# Substitutions in a nanobody designed against TATA-box-binding protein

The target was TATA-box-binding protein from Euryarchaeota.

Target sequence: MASADLKTDLNLNAIALGLGLENIEYEPEQFPGLVYRIKQPKVVVLIFSSGKLVVTGGKSPEECEEGVHIVRMQLENMGLL

Starting nanobody, numbered sequentially rather than by an antibody scheme: QVQLQESGGGLVQAGDSLRLSCAASGRIWSAAAMGWFRQAPGKEREFVAASPDGDSVMDSVKGRFTISRNNAKNTVYLQMNSLKPEDTAVYYCVAEVRKPSGGSYHGRLMNYWGQGTQVTVSS

The two are predicted to dock like this:
């Protein structure tokens, strides 16, 4: 498990649209975070509107850190960071 | 059920501007987001822009494309300025709608897609 702070507020509805519904679960009435499942490395990234990230499920700390990097780059590339 | 109708595509010259419109009908007032994707020949579909967050546009079009939304008309717009041949693609409108549910789940996000409108930019 790893955590990170992107240090900015995030619009989770826009992120869900950009990442694609087949890759995410976002039901804020049940859980405030957006659940993003990455296939390679196989990790789950929880994305919060506060800019906090929580990464779970990796086989190593390196996979969790790669998950953080992937999300940061994807959000930057979409102009959502 | 939501239906999306795009308009505003066409053939233009490099440097020109176009404004795409996407009108949504049906049960849209719960739309969580609206946006645009595009697909060029031989490429995968890519994100272009999302509303409601102002200038949430992909890096390659930042400064040239602007997304806006008219909630009274359930319409999203994509203003495309300084068009380049690499902007040539089919542009798809998408609406992200939280479907009301009385069953086991409270509101699921659903995507509805338009049929696409062709934008062709010649040099």
């Amino acid at each position: 498990m790893a955590s990170a702070d992107l240090k900015t507020d995030l619009n989770l509805n826009a992120i869900a649209l950009g990442l694609g519904l087949e890759n995410i679960e976002y039901e804020p009435e049940q859980f405030p975070g957006l659940v993003y499942r990455i296939k390679q490395p196989k990790v789950v990234v929880l994305i919060f509107s506060s800019g906090k990230l929580v990464v779970t499920g990796g086989k190593s700390p390196e996979e969790c850190e790669e998950g953080v990097h992937i999300v940061r780059m994807q959000l930057e590339n979409m102009g959502l960071l | 059920q939501v239906q999306l109708q795009e308009s505003g595509g066409g053939l233009v010259q490099a440097g020109d501007s176009l404004r795409l419109s996407c009108a949504a009908s049906g049960r849209i007032w719960s739309a969580a987001a609206m946006g645009w994707f595009r697909q060029a020949p031989g490429k995968e579909r890519e994100f272009v822009a999302a509303s409601p967050d102002g200038d949430s546009v992909m890096d390659s079009v930042k400064g040239r494309f602007t997304i806006s939304r008219n909630n009274a008309k359930n319409t999203v717009y994509l203003q495309m300025n300084s068009l380049k041949p690499e902007d040539t693609a089919v542009y798809y409108c998408v609406a992200e709608v939280r479907k009301p549910s009385g069953g086991s789940y409270h509101g699921r996000l659903m995507n509805y897609w338009g049929q696409g409108t062709q934008v062709t930019v010649s040099s």

Computation, rather than experiment, lies behind every structure and every binding outcome described here.

## Step 1: E96Q/G107D

In the binder's CDR3, E96 lay against target L17 and hydrogen-bonded to its backbone, while G107 grazed target E27. Compared with the starting design, which served as the baseline, the binder carrying E96Q/G107D showed a predicted loss of affinity.

The binder shifted on the target, leaving Q96 only brushing target A16, L17 and L21, and D107 without a steady partner. An aspartate near the acidic E27 may have been repelled, but the effects of the substitutions could not be separated. Neither was kept.

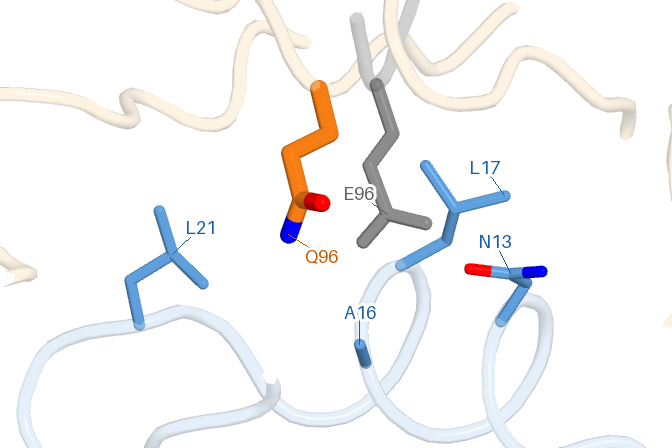
E96Q, with the old side chain in gray, the new one in orange and target N13, A16, L17 and L21 in blue. Here and below, any dashes link polar atoms that lie close in one sampled model; the text goes by what most predictions agree on, which may be fewer bonds.

## Step 2: A32S/A50P

Binder A32, in CDR1, rested on target N13, and A50, in CDR2, lightly touched target A14 and L17. The prediction for A32S/A50P suggested poorer binding.

S32 still met N13, and P50 settled against target A14 and L80, but binder R98 lost its contact with target P28. Proline restricts the backbone and lacks an amide hydrogen, so it may have strained the binder despite the added contacts. The baseline stood.

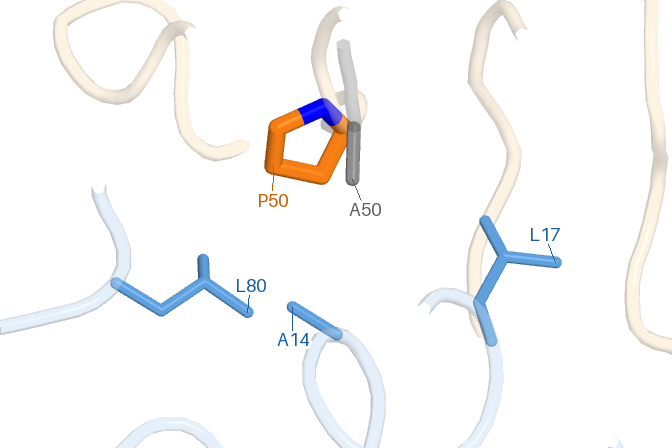
A50P beside target A14, L17 and L80.

## Step 3: L109F

Binder L109, in CDR3, sat against target L21 and Y26. What L109F produced was much weaker predicted binding, and it was dropped.

The variant could not be placed reliably on the target. Both side chains are hydrophobic, so the larger, flatter shape of phenylalanine was the likely difficulty.

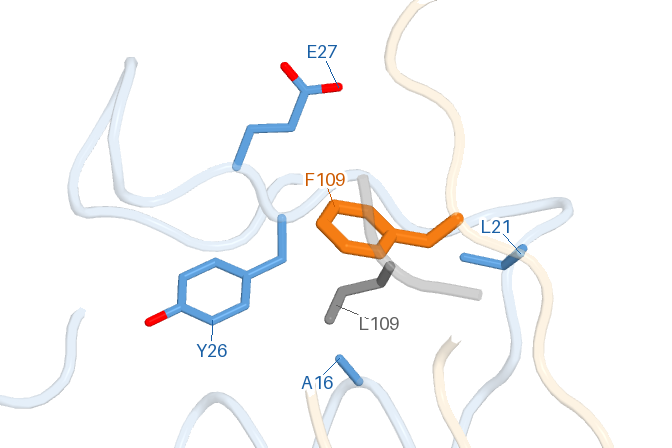
L109F with target A16, L21, Y26 and E27.

## Step 4: A33I/S56T

Binder A33, in CDR1, contacted target N13 and L17, while S56, in CDR2, leaned on target L80. With A33I/S56T, the modelled binder appeared to bind far less tightly.

No trustworthy arrangement of the complex emerged. Both new residues branch next to the backbone, and either could have crowded a close fit. The pair was discarded.

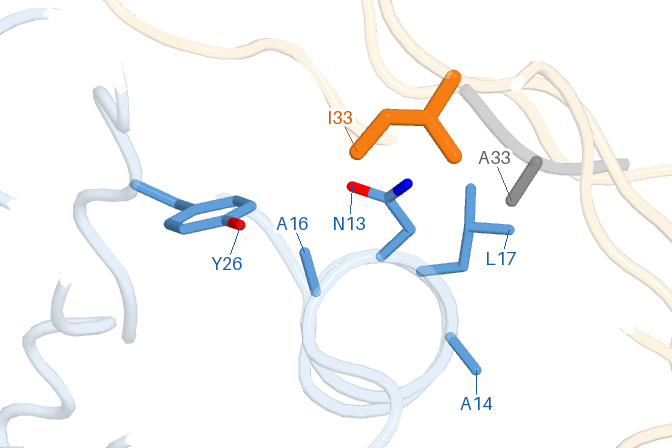
A33I among target N13, A14, A16, L17 and Y26.

## Step 5: A33Y/V57I

Binder A33, lying on target N13 and L17, was changed together with CDR2 residue V57, which skimmed target M78 and G79. Against the baseline, A33Y/V57I produced far looser predicted binding.

Again the binder's position was uncertain. A tyrosine ring probably could not fit where a methyl group had been, although this step did not isolate it. Neither substitution went forward.

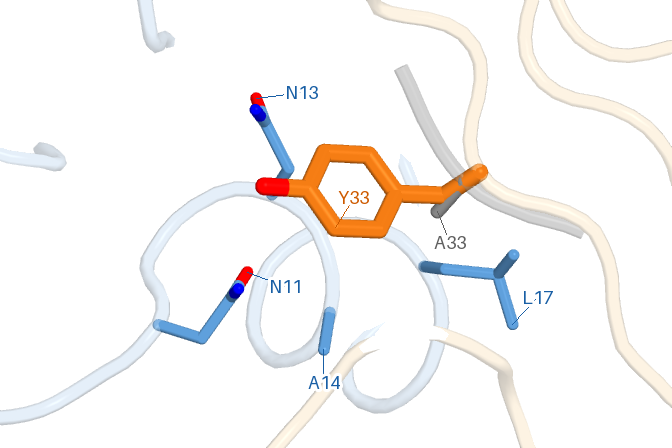
A33Y laid onto the earlier design's pose, near target N11, N13, A14 and L17.

## Step 6: P52A/Y105G

Binder P52, in CDR2, just reached target N11, and Y105, in CDR3, had no lasting contact. Relative to the baseline, the binder carrying P52A/Y105G showed a gain in computed affinity, and it became the new baseline.

A52 brushed target N11, N13 and A14, and G105 grazed target E29. Binder E96 picked up target A16, while binder A33 lost N13. These small changes did not clearly explain the gain; removing a rigid proline or a bulky tyrosine may have let the loops settle more comfortably.

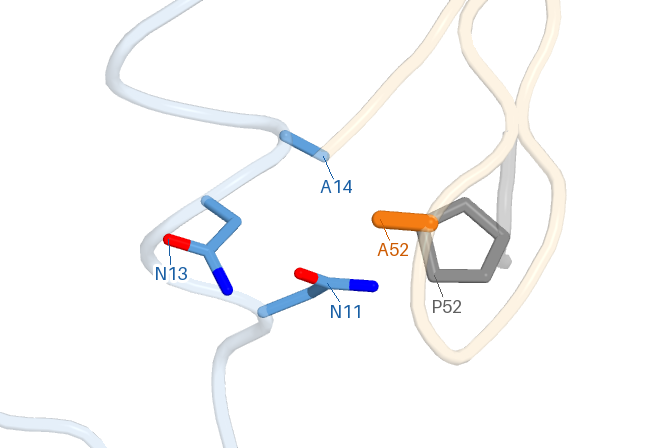
P52A next to target N11, N13 and A14.

## Step 7: G107E/L109F

In CDR3, G107 lightly touched target Y26 and E27, and L109 rested on target L21 and Y26. Modelling G107E/L109F suggested much poorer binding, so the baseline was retained.

E107 found no steady partner. F109 met target L21, Y26 and P28, but binder E96 lost its hold on target A16 and L17. Since L109F had already fared badly alone, the ring was the likelier cause, perhaps because it propped CDR3 away from the target helix.

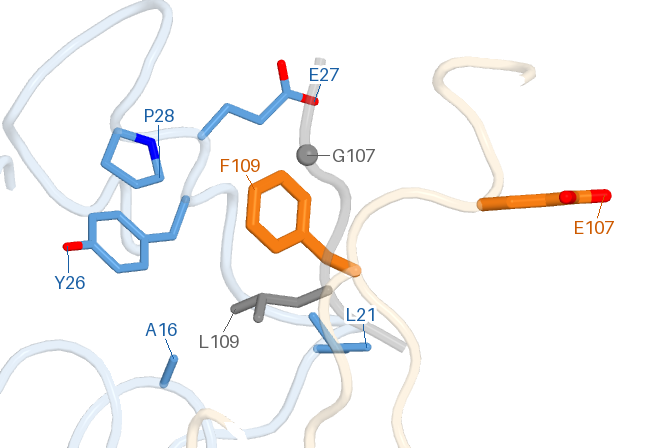
G107E/L109F with target A16, L21, Y26, E27 and P28.

## Step 8: A32G/S56D

Binder A32 contacted target N13, and binder S56 lay against target G79 and L80. What A32G/S56D yielded was far weaker predicted binding.

G32 lost the contact, and D56 hydrogen-bonded to target N11. The binder moved, taking its framework residue F47 off target L17, G18 and M78 and onto A14. The new polar bond probably could not make up for disturbed hydrophobic packing. Both substitutions were set aside.

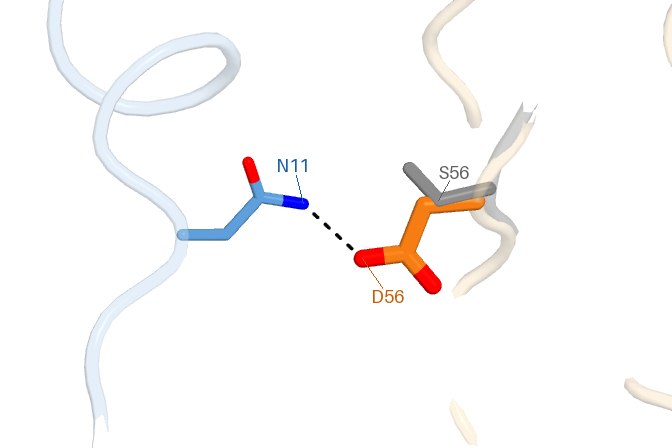
S56D near target N11, with the old binder laid onto the new pose.

## Step 9: A32L

Binder A32, resting on target N13, was next changed alone. With A32L, the modelled binder appeared to bind about as tightly as before.

L32 met the same residue and reached nothing new, while binder E96 lost target A16. There seemed to be room for a larger side chain but little for it to bury. Alanine stayed.

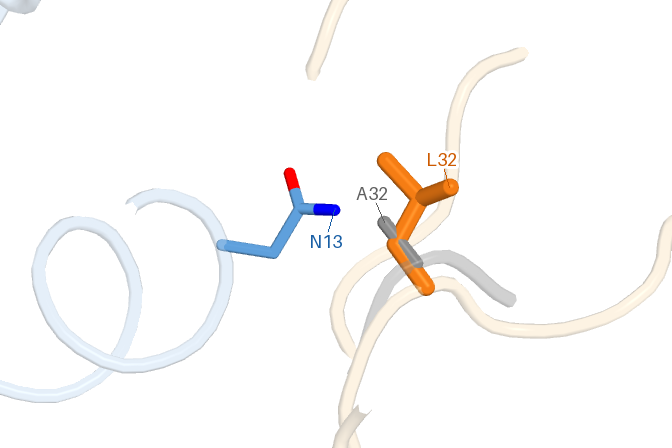
A32L beside target N13.

## Step 10: S56Y

Binder S56 lay against G79 and L80, near the target's C-terminus. Set against the baseline, S56Y produced tighter predicted binding and was carried forward.

Y56 kept both contacts and added target N11 and A14, although binder E96 lost target A16. As the only substitution, tyrosine could take the credit. Its broad ring probably helped by bridging the target's tail and the start of the helix containing A14, a span too wide for serine.

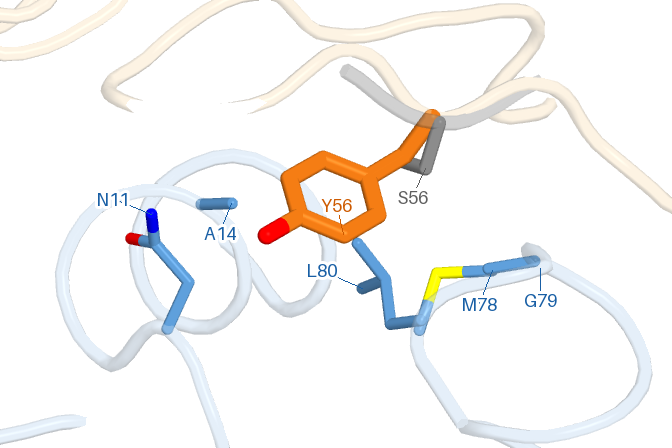
S56Y among target N11, A14, M78, G79 and L80.

## Step 11: H106K/M110W

In CDR3, H106 touched and hydrogen-bonded to target E29, while M110 grazed target L21. Compared with the baseline, the binder carrying H106K/M110W showed essentially no change in predicted affinity.

K106 had no stable contact, W110 still only grazed L21, and a salt bridge from binder R108 to target E27 disappeared. These polar links seemed to contribute little, as is common where water competes for them. The pair was not adopted.

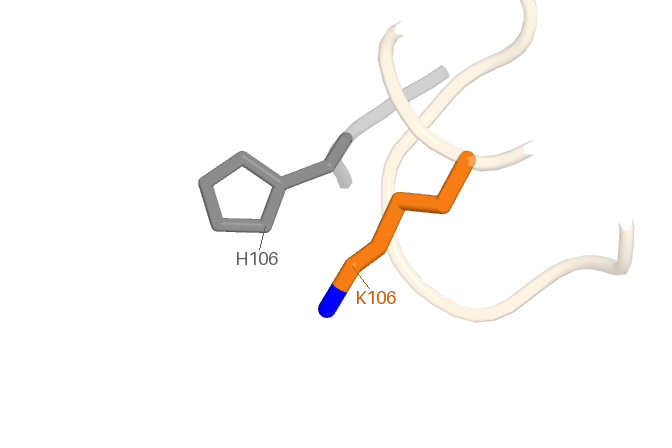
H106K, with the old binder laid onto the new pose and no target residue close enough to draw.

## Step 12: E96S/H106R

Binder E96 lay on target L17 and hydrogen-bonded to its backbone, and binder H106 bonded to target E29. The computation for E96S/H106R suggested roughly unchanged binding.

S96 and R106 made only glancing contact with those same partners. Neither hydrogen bond therefore looked essential, which suggested that losing the E96 bond was not the whole explanation for step 1. The baseline stood.

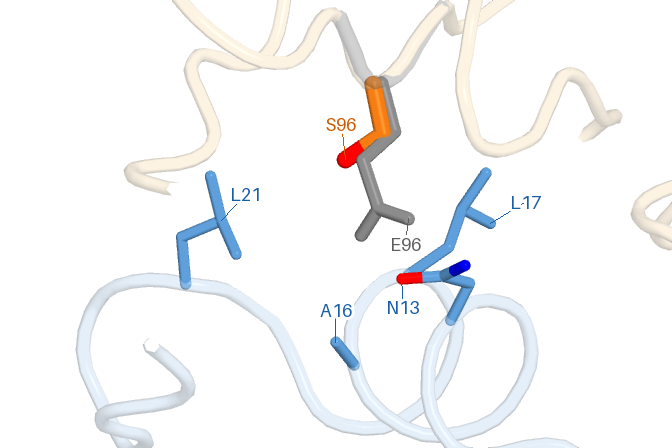
E96S with target N13, A16, L17 and L21.

## Step 13: A33Y

Binder A33, now resting on target L17, was replaced by itself. What A33Y gave was much weaker predicted binding, and it was rejected.

No dependable pose was found. Tyrosine was enough to do this without V57I, supporting the inference that position 33 sat too close to the target helix for a large side chain.

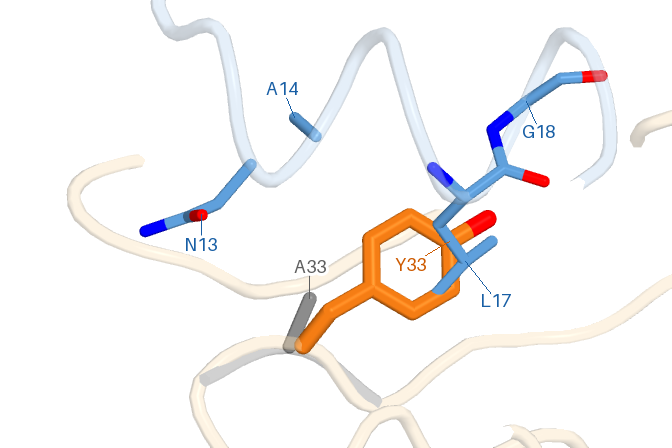
A33Y laid onto the earlier design's pose, near target N13, A14, L17 and G18.

## Step 14: A31L/D59E

Binder A31, in CDR1, had no steady contact, while D59, in CDR2, lay against target N77 and shared a backbone-to-backbone hydrogen bond with it. With A31L/D59E, the binder was predicted to bind more tightly, and both substitutions joined the baseline.

L31 also lacked a steady contact, and E59 repeated the aspartate's interactions. Binder A33 lost target L17, and the polar links from binder H106 and R108 to target E29 and E27 lapsed. The contacts neither explained the gain nor showed which substitution mattered.

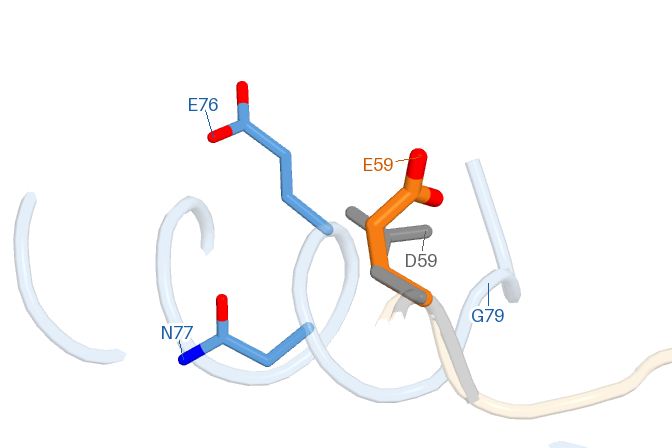
D59E beside target E76, N77 and G79.

## Step 15: A52R

Binder A52 lightly touched target N11 and A14. Compared with the baseline, A52R produced far looser computed binding.

The variant had no convincing placement on the target. A long, charged arginine probably could not be accommodated where the compact proline and alanine had fitted. A52 was retained.

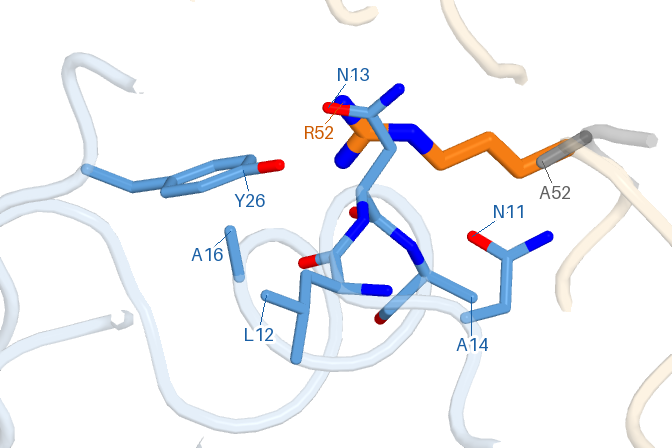
A52R laid onto the earlier design's pose, with target N11, L12, N13, A14, A16 and Y26.

## Step 16: M58A/S101D

Binder M58, in CDR2, leaned on target M78, and S101, in CDR3, skimmed target E29. Relative to the baseline, the binder carrying M58A/S101D showed about the same predicted affinity.

A58 only brushed target N77, M78 and G79, and D101 had no lasting contact. The methionine seemed dispensable, perhaps because binder F47 also covered M78. Neither substitution was kept.

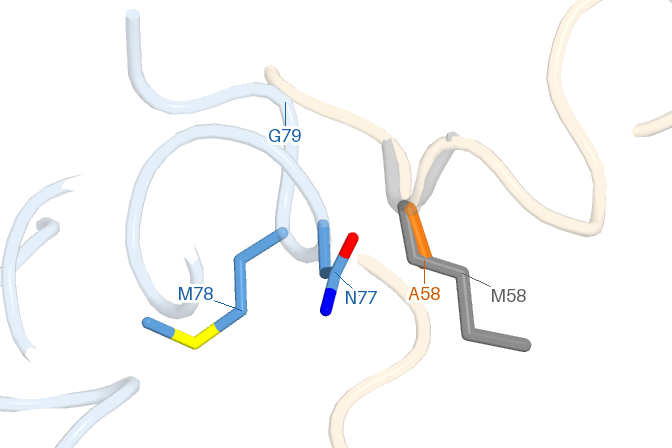
M58A near target N77, M78 and G79.

## Step 17: S101P

Binder S101, in slight contact with target E29, was then changed alone. Modelling S101P suggested much the same binding, so serine remained.

P101 still grazed E29. Binder R108 regained its salt bridge to target E27, while binder R98 and L109 lost their interactions with target Y26. Proline may have adjusted CDR3 so that it traded contacts of similar worth.

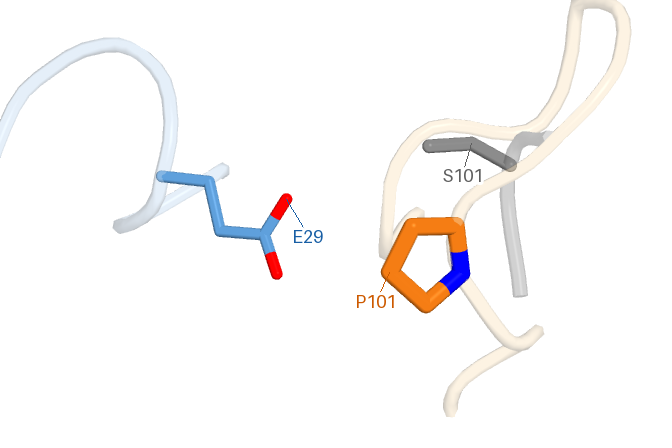
S101P next to target E29.

## Step 18: E59R/G105R

Binder E59 held target N77 through packing and a backbone hydrogen bond, and binder G105 just reached target E29. What E59R/G105R produced was essentially unaltered predicted binding.

R59 kept those interactions, added another hydrogen bond to N77 and lay against target E76, while R105 found no steady partner. The charge reversal was probably tolerated because a bond between backbones needs no particular side chain. The baseline was unchanged.

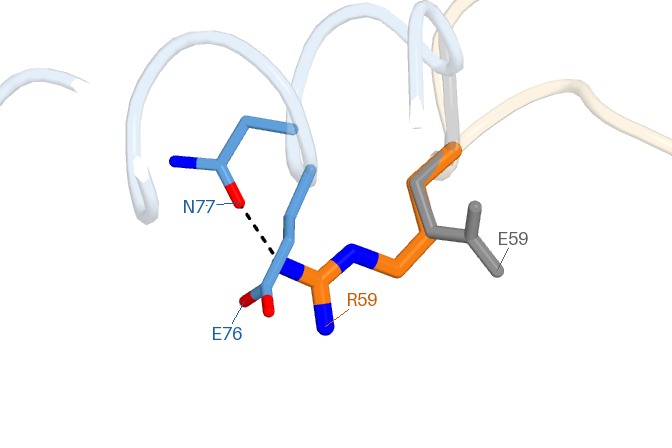
E59R beside target E76 and N77.

## Step 19: D53N

Binder D53, in CDR2, had hydrogen-bonded to target N11 at the start but now only grazed it. Against the baseline, D53N produced about equivalent predicted binding and was not kept.

N53 also grazed N11, which gained hydrogen bonds from binder Y56 and the backbone of binder A52; A52 also settled on target A14. The new bonds may simply have replaced bonds to water.

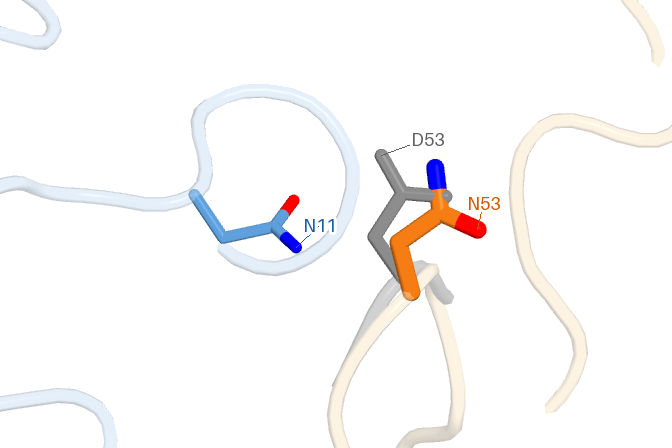
D53N near target N11.

## The final design

The best design was the baseline established in step 14, carrying A31L/P52A/S56Y/D59E/Y105G. It was predicted to bind far better than the starting nanobody, and its interface was modelled with confidence.

Final sequence: QVQLQESGGGLVQAGDSLRLSCAASGRIWSLAAMGWFRQAPGKEREFVAASADGDYVMESVKGRFTISRNNAKNTVYLQMNSLKPEDTAVYYCVAEVRKPSGGSGHGRLMNYWGQGTQVTVSS

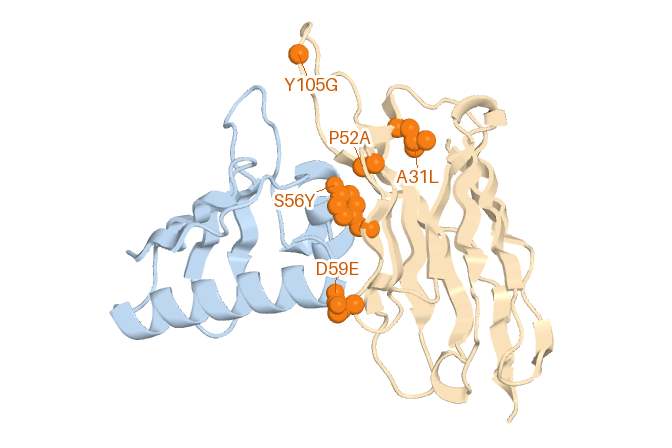
The whole final complex, with the target in pale blue, the binder in pale orange and the side chains that differ from the start as orange spheres.

## What this target wants from a binder

The predictions favored close, largely hydrophobic cover for the target helix bearing L17 and L21. Binder F37 and F47 covered target L17 and G18, with F47 also reaching M78. Binder V94 and E96 met L17, and binder L109 and N111 met L21. Alongside them, binder R98 engaged target N13, Y26 and P28. F37, F47, V94, R98 and N111 were never varied, so their importance was inferred from contacts alone.

The clearest preferences in the binder were tyrosine at 56, leucine rather than phenylalanine at 109, and small side chains at 33 and 52. P52A/Y105G and A31L/D59E were favored as pairs. Position 59 kept its backbone bond to target N77 with either charge, position 32 accepted alanine or leucine, and 58, 101, 106 and 110 tolerated the replacements tried.

The predictions argued against bulk at binder positions 33 and 52 and a phenyl ring at 109. Proline at 50, aspartate at 56, glycine or serine at 32, glutamine at 96 and acidic residues at 107 were also suspect, although each appeared only in a losing pair. Overall, the modelled binding seemed to depend more on side chains fitting the available space than on extra hydrogen bonds or salt bridges.